Substitutions in a nanobody against an archaeal TFIIB cyclin-like domain

The starting design was a 122-residue nanobody with this sequence: QVQLQESGGGSVQAGGSLKLSCAASGRTSGILSMGWFRQAPGQDREFVATIWPRGSTEYADSVKGRFTISRDNAKNTGYLQMNSLKPEDTAVYYCAADSVYSDSGPNTFDYWGQGTQVTVSS

Its target was a transcription factor TFIIB cyclin-like domain-containing protein from a Nitrosopumilales archaeon: MVIELDIRIPTVDPIKCIARIANQINLNQKIKQKAIKIMNAAIKSALSAGKSPMGLAASTLYLSCLINGCNNMGQTVFAQTAGVTEVTIRNICKNLRNHLDLS

Folding the sequences together gives this model.
């Protein structure tokens, strides 16, 4: 019998995931800080539960880019960097936009 | 970009209640959090309460159980219900807001009202 590794790894901090993705694709500090601001609001608003930390991080960075006028980066770049699907990013972004009154 | 105006301050005897309002105007889409701070003479400005868009709240320990923060997103207005007031609650109360469109960091408030005086007599 192979022992199943049921030991839960501590939840990855989505704020740290923002830094990892932003550094990997060389996003500037303004974009990173705005993504952290959106992420904090999402966590405080109970919008983060049940969602991938990397998916949340990628989605907040994508939204931050849109707000800061960084329109040459599509969802594909963030999905590939974060190891999630574009569908995941699209769904998280829709949820965040609706509940945080983001355009 | 966002203007905040407090109302509802005044004088009350200890044990009394007041309700403060904070009306936001200007670019009100993208307001993430609204908060209340207070400053007594000769003291630093002190955190009182914060509320996020879906109603999650945080309170300073000194007001927990006595004060209730709320917001009406449709009216772009925040409220602070203050019950069981004590003389120690005497201060100027400031409304604050953070917006996704401000350039400040994630744990700051960029927009502040002018303040409203609350005086609690023994």
């Amino acid at each position: 019998m192979v022992i199943e590794l049921d030991i839960r790894i501590p939840t990855v901090d989505p704020i740290k995931c923002i830094a990892r993705i932003a550094n990997q694709i060389n996003l500037n500090q303004k974009i990173k800080q705005k993504a952290i601001k959106i992420m904090n609001a999402a966590i405080k608003s109970a919008l983060s539960a049940g969602k991938s930390p990397m998916g949340l991080a990628a989605s907040t960075l994508y939204l931050s880019c849109l707000i800061n006028g960084c329109n040459n980066m599509g969802q594909t770049v963030f999905a590939q960097t974060a190891g999630v699907t574009e569908v995941t990013i699209r769904n998280i972004c829709k949820n965040l936009r609706n509940h945080l009154d983001l355009s | 970009q966002v203007q905040l105006q407090e109302s509802g301050g005044g004088s009350v005897q200890a044990g009394g209640s007041l309700k403060l309002s904070c009306a936001a105007s200007g670019r009100t889409s993208g307001i993430l959090s609204m908060g209340w701070f207070r400053q007594a003479p000769g003291q630093d400005r002190e955190f009182v309460a914060t509320i996020w868009p879906r109603g999650s709240t945080e309170y300073a320990d000194s007001v927990k159980g006595r004060f209730t923060i709320s917001r009406d997103n449709a009216k772009n207005t925040g409220y602070l219900q203050m019950n069981s007031l004590k003389p120690e609650d005497t201060a100027v109360y400031y409304c604050a807001a953070d917006s996704v469109y401000s350039d400040s960091g994630p744990n700051t408030f960029d927009y502040w009202g002018q303040g409203t005086q609350v005086t609690v007599s023994s």

All structures and binding effects here were model predictions, and experiments might show something different. Residues are numbered sequentially along each chain, not by an antibody scheme.

The nanobody sat across a helical surface displaying target K34, K37 and K44. CDR3 surrounded target K37 with a salt bridge from D98 and hydrogen bonds from S99, S102 and S104, while its V100 lay against target I38 and L102. In CDR2, W52, S56 and E58 gathered around target K44, and R54 reached target S45, L47 and H99. CDR1 placed L32 against target K37 and A41 and paired the backbone of G30 with that of target D101. This design was the first template, meaning the running best from which each variant was made.

1. W52Y and S56W changed a binder tryptophan resting on target A41 and K44 and a serine hydrogen-bonded to the K44 backbone. The variant scored below the template. Both new rings lay against target K44, but the A41 contact and the hydrogen bond were gone, and the new packing probably did not repay those losses.

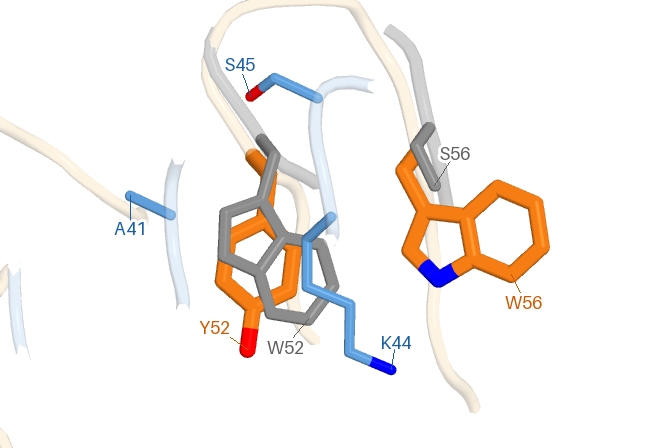
W52Y and S56W are shown with old side chains in gray, new ones in orange, and target A41, K44 and S45 in blue. Each close-up shows one of several predicted models, with close polar atoms joined by dashes; the description keeps to bonds found in a majority of the models.

2. L32P replaced the leucine against target K37 and A41, and R54Q the arginine spanning target S45, L47 and H99. Computed binding went down sharply, and the nanobody could not be placed reliably. Proline may have distorted CDR1, or glutamine may have lacked the reach of arginine.

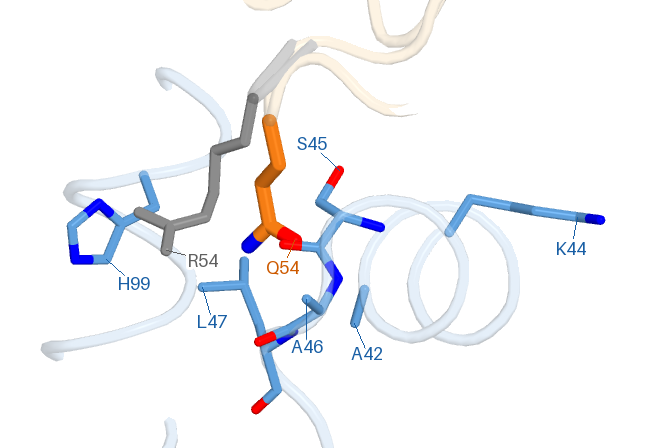
R54Q is overlaid on the template's pose near target S45, L47 and H99.

3. S29T and G30N altered a serine that grazed target D101 and the glycine bonded to its backbone. The pair was predicted to be harmful. The docking became uncertain, perhaps because the backbone pairing needed a conformation that glycine adopts most easily.

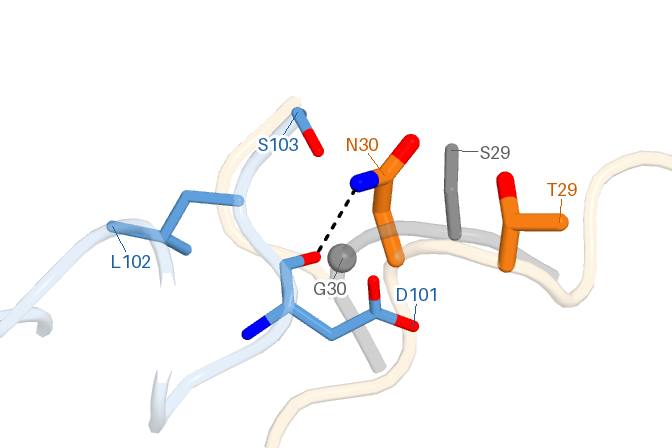
S29T and G30N appear beside target D101, L102 and S103.

4. S99M changed a residue whose backbone bonded to target K37, and N107H one that only brushed target N40. By the model, this variant was far less likely to bind. It had no dependable placement, and the old contacts did not explain so large a loss.

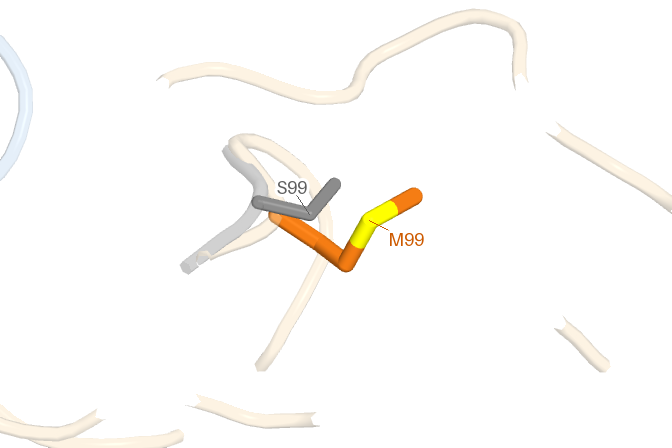
S99M is shown with no target residue close enough to draw.

5. L32K put lysine where leucine had met target K37 and A41, while S104G removed a hydroxyl bonded to K37. The substitutions were predicted to be very damaging, and no clear binding mode emerged. Adding positive charge beside a target lysine while removing one of its partners was a plausible cause.

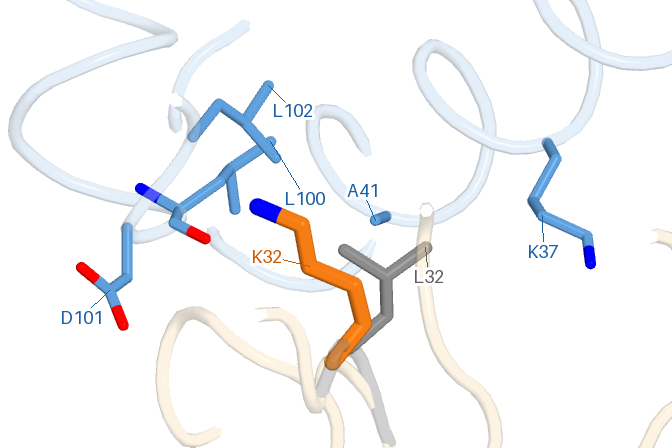
L32K is overlaid on the template's pose near target K37 and A41.

6. S29P, P53E, R54K and S104G came together. Binder S29 had skimmed target D101, and P53 target S45, H99 and L100; binder R54 had engaged target S45, L47 and H99, and S104 target K37. The variant scored far below the template, with its position unresolved. Lost hydrogen bonds from the arginine and S104 may have contributed, but no substitution was isolated.

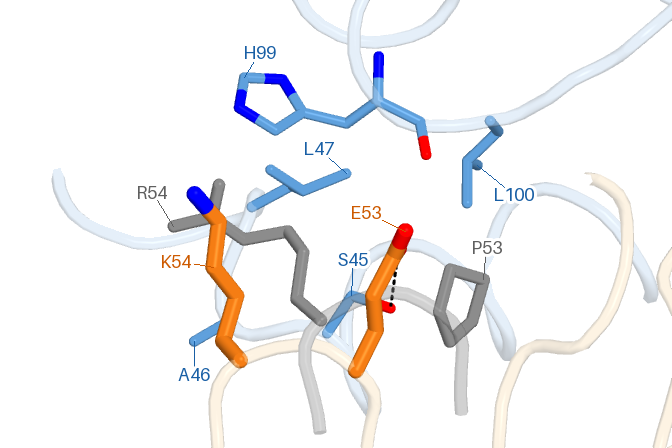
R54K and P53E appear near target S45, L47, H99 and L100.

7. S29T, at the edge of target D101, was paired with L32P, at the contact with target K37 and A41. Computed binding went down steeply, leaving no trustworthy complex. Both variants carrying L32P had now fared badly, which suggested that proline suited this site poorly, although neither tested it alone.

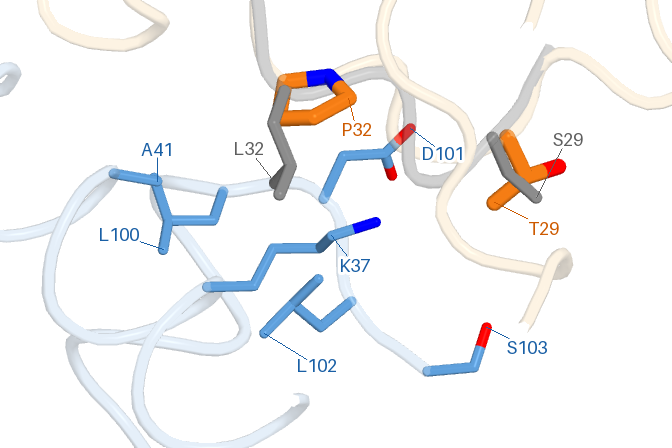
L32P and S29T are overlaid on the template's pose near target K37, A41 and D101.

8. G105P and P106A moved a proline one place earlier in CDR3. The glycine had scarcely reached target K37, and the proline had rested on target I36 and K37. The shift was predicted to be advantageous, and this variant became the template. Binder P105 made no lasting contact, while A106 lay against target N40. Nearby, binder S102 gained a backbone hydrogen bond to target K37, and binder D103 a salt bridge with target K34. The pair probably reshaped the loop so that its neighbours met the lysines better.

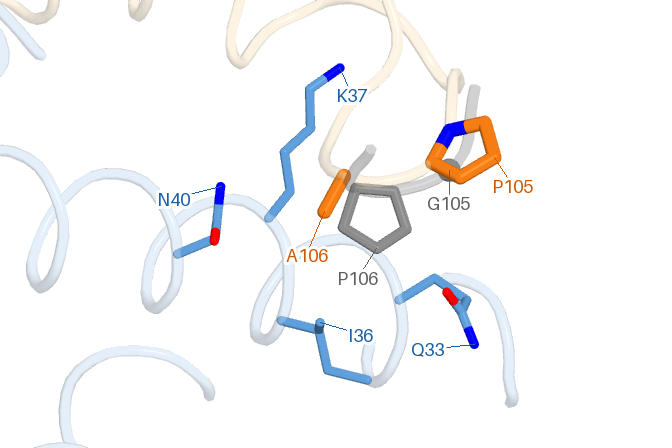
G105P and P106A appear beside target Q33, I36, K37 and N40.

9. S99K and S104E put charges in place of serines hydrogen-bonded to target K37. The result was predicted to be very harmful, and its docking was unreliable. Although glutamate might be expected to suit lysine, it may have been too long here, or the added lysine may have repelled target K37.

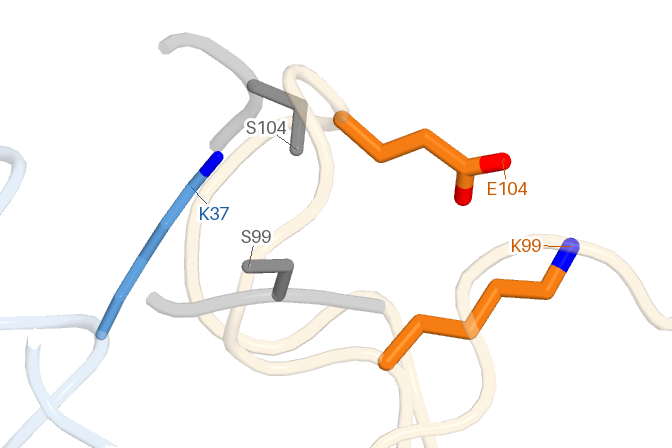
S99K and S104E are shown with target K37.

10. Y101G removed a tyrosine that touched target I67 and bonded to target S103, while S102L replaced a serine bonded to target K34 and K37. The variant scored far below the template and found no convincing position. Lost aromatic packing, a looser loop and crowding by leucine were all possible reasons.

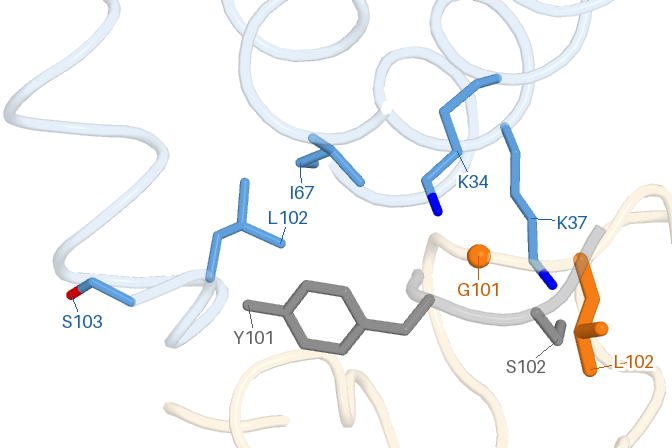
Y101G and S102L appear near target K34, K37, I67 and S103.

11. S56T changed the serine bonded to the backbone of target K44, and N107G removed an asparagine now bonded to target N40. The pair was predicted to be tolerated, scoring about level with the template, which was retained. Threonine kept the backbone bond, glycine made no steady contact, and binder S104 lost a hydrogen bond to target K37. The lost bonds seemed either dispensable here or offset by threonine.

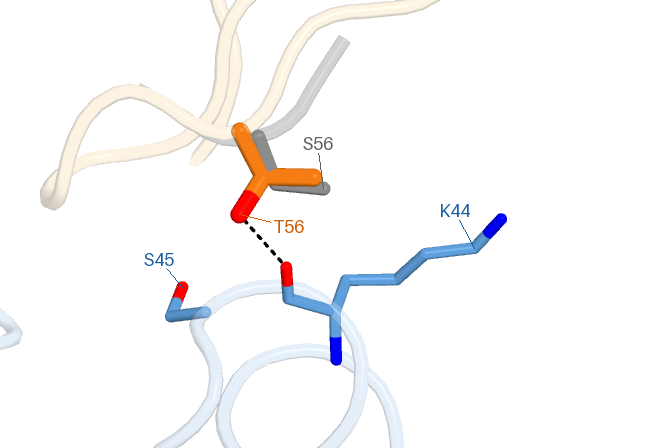
S56T is shown beside target K44 and S45.

12. L32P, S56T, S102L and D103F touched every CDR. The leucine had met target K37 and A41, binder S56 the target K44 backbone, and binder S102 target K34 and K37; the aspartate had formed salt bridges with target K30 and K34. Computed binding went down greatly, with no credible arrangement. Losing the aspartate's charge probably hurt, though L32P and S102L had already appeared in poor variants.

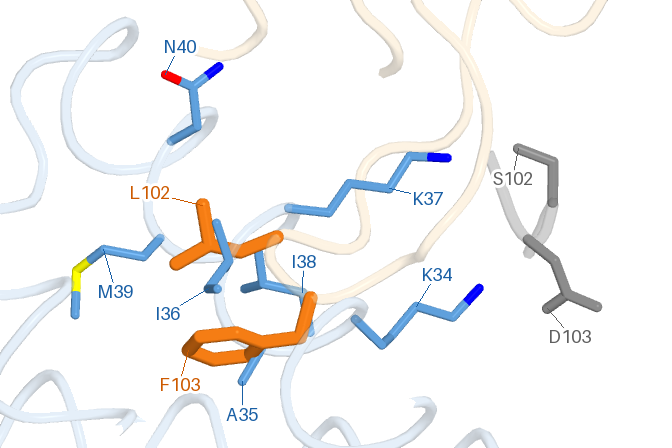
D103F and S102L are overlaid on the template's pose near target K34, K37 and I38.

13. W52Y and P53A changed residues lying against target K44 and L100, respectively. With them came D98E, at a salt bridge to target K37, and S99Y, at a backbone bond to that lysine. Computed binding went up, and all four entered the template. The new residues kept the same partners, although binder E98 now simply rested against target K37 and binder D110 supplied the salt bridge. Binder S29 gained hydrogen bonds to target D101 and S103, while binder V100 lost contact with target I67. The benefit may have come from a general resettling of the loops. W52Y and a large residue at binder position 99 had each appeared in losing variants, so their context seemed to matter.

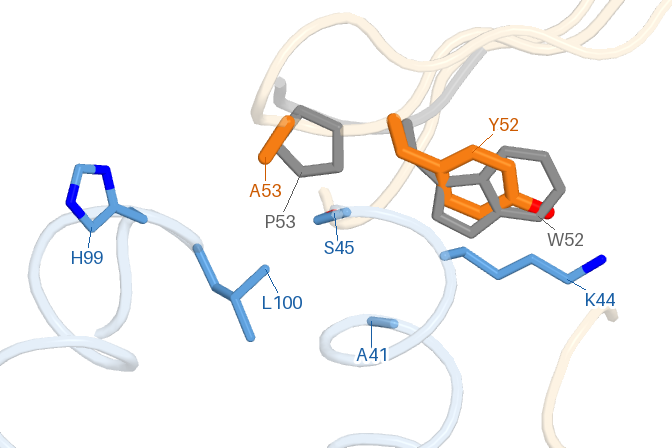
W52Y and P53A appear near target A41, K44, S45 and L100.

14. R54D, E58Y, S102W and D103F were combined. The arginine had contacted target S45, L47 and H99, and the serine's backbone target K34 and K37; the glutamate had paired with target K44, and the aspartate with target K30 and K34. By the model, binding became far less likely, and the complex was poorly defined. Removing acidic partners from the target lysines was one likely cause, alongside the charge reversal and added bulk.

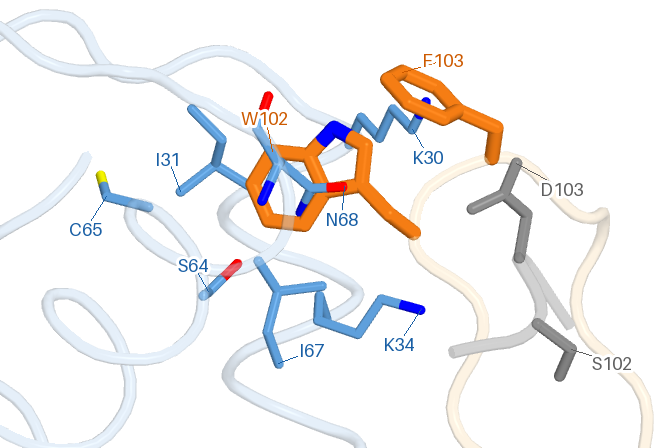
S102W and D103F are overlaid on the template's pose near target K30, K34 and I67.

15. L32V, A53V, R54K and N107S altered contacts with, in turn, target K37 and A41; L100; S45, L47 and H99; and N40. Together they were predicted to be severely damaging. No reliable interface remained to inspect, but the loss suggested that side-chain length and shape mattered even when chemical class was preserved.

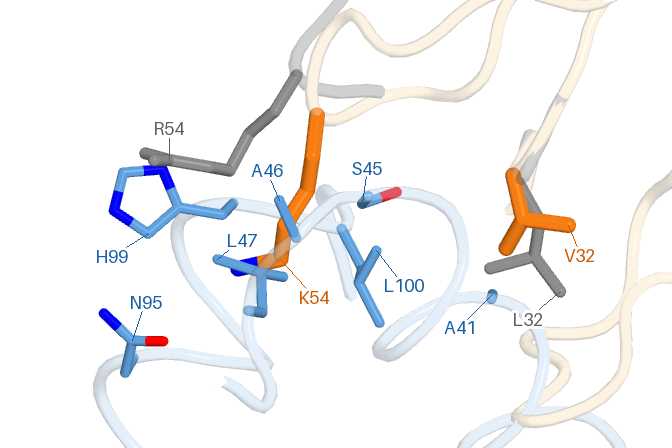
R54K and L32V are overlaid on the template's pose near target A41, S45, L47 and H99.

16. T28K and I31F changed residues in marginal contact with target D101 and L100. Alongside them, Y101V replaced the tyrosine at target I67 and S103, and S104Y the serine bonded to target K37. The variant scored far below the template and had no settled orientation. The CDR3 substitutions were the likelier causes because they disturbed firmer contacts.

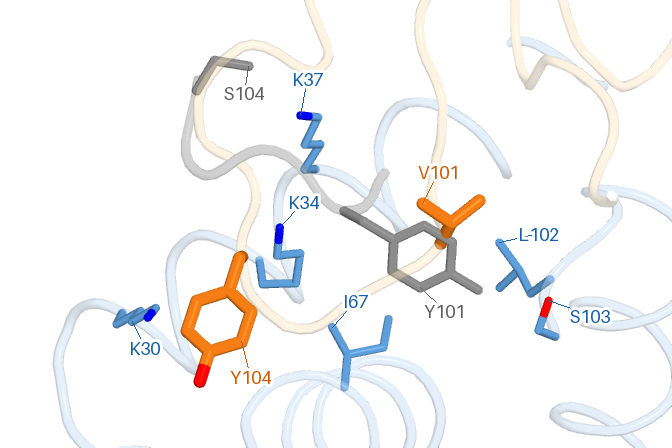
Y101V and S104Y are overlaid on the template's pose near target K37, I67 and S103.

17. S56T revisited the hydrogen bond to the target K44 backbone, while S102A trimmed a serine that now held target K34 and K37 only through its own backbone. The pair was predicted to be helpful and was carried into the template. Both positions kept their bonds. Binder A53 gained a backbone bond to target S45, against which binder R54 no longer packed. The hydroxyl of binder S102 seemed unnecessary by this stage, but neither substitution could be credited alone.

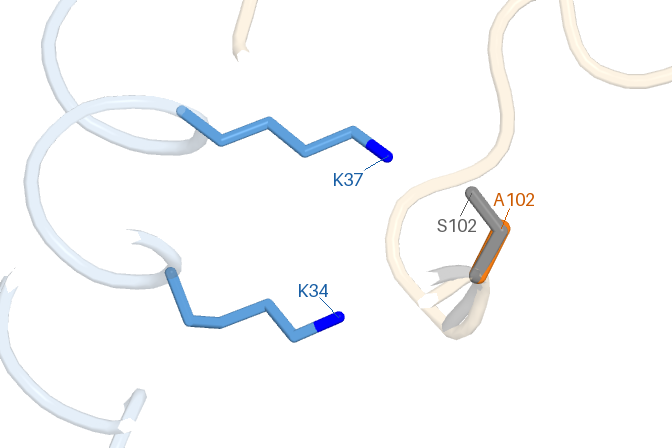
S102A is shown with target K34 and K37.

18. E98Q neutralized a residue lying against target K37, and S104D put a charge on one hydrogen-bonded to it. Computed binding went down heavily, and the placement was doubtful. Moving the negative charge may have upset the close arrangement around this lysine.

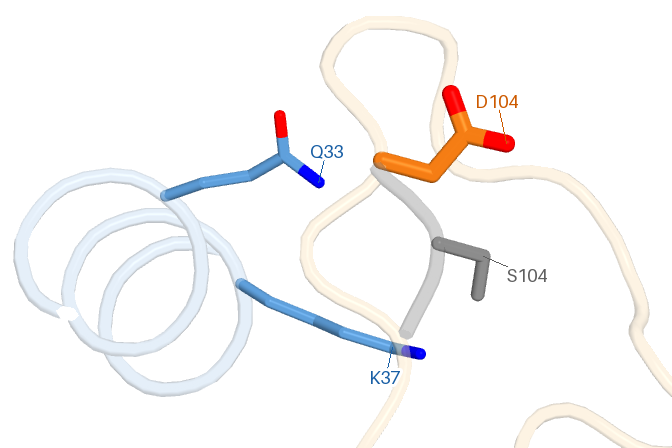
S104D is overlaid on the template's pose near target Q33 and K37.

19. Y52F removed the hydroxyl from a ring against target K44 and S45, and T56S restored serine at the bond to the K44 backbone. The variant was predicted to be very harmful, with no dependable docking. The contacts did not explain this, since the tyrosine had shown no hydrogen bond to the target and earlier templates had carried the serine.

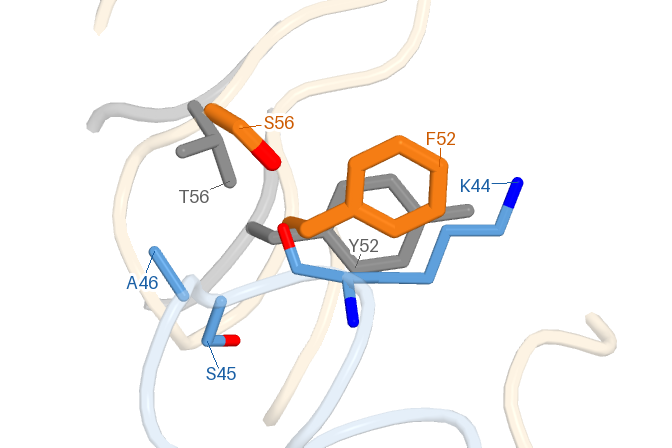
Y52F and T56S are overlaid on the template's pose near target K44, S45 and A46.

The best design overall was variant 17, which scored far above the start and had a confidently predicted interface. It carried W52Y, P53A, S56T, D98E, S99Y, S102A, G105P and P106A.

Its sequence was: QVQLQESGGGSVQAGGSLKLSCAASGRTSGILSMGWFRQAPGQDREFVATIYARGTTEYADSVKGRFTISRDNAKNTGYLQMNSLKPEDTAVYYCAAEYVYADSPANTFDYWGQGTQVTVSS

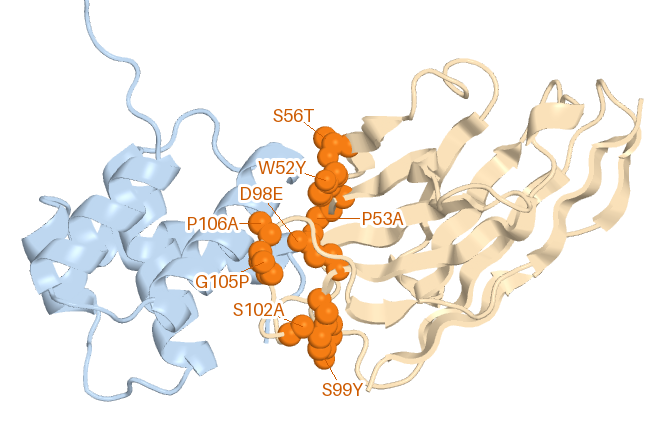
The whole final complex shows the target in pale blue, the binder in pale orange and the substituted side chains as orange spheres.

The predictions favored a binder that met the target's lysines with well-placed acids and backbone hydrogen bonds. Binder D103 paired with target K30 and K34, binder D110 with target K37, and binder E58 with target K44. The backbone of binder Y99, V100 and A102 held target K34 and K37, in a loop that did better with proline at 105 and alanine at 106. Nonpolar packing came from binder L32 at target K37 and A41, binder V100 at target I38 and L102, and binder Y101 at target I67. Around target K44 to L47, the favored binder side chains were tyrosine at 52, arginine at 54 and a small hydroxyl-bearing residue at 56, while binder G30 kept the backbone pairing with target D101.

The predictions disfavored variants that replaced binder L32, R54, Y101 or S104, put bulk at 56 or 102, or removed the acids at 58 and 103. Variants with an acid at binder 104 also fared badly, despite the nearby lysine. Because substitutions always came in groups, these preferences were firmer for combinations than for any single position.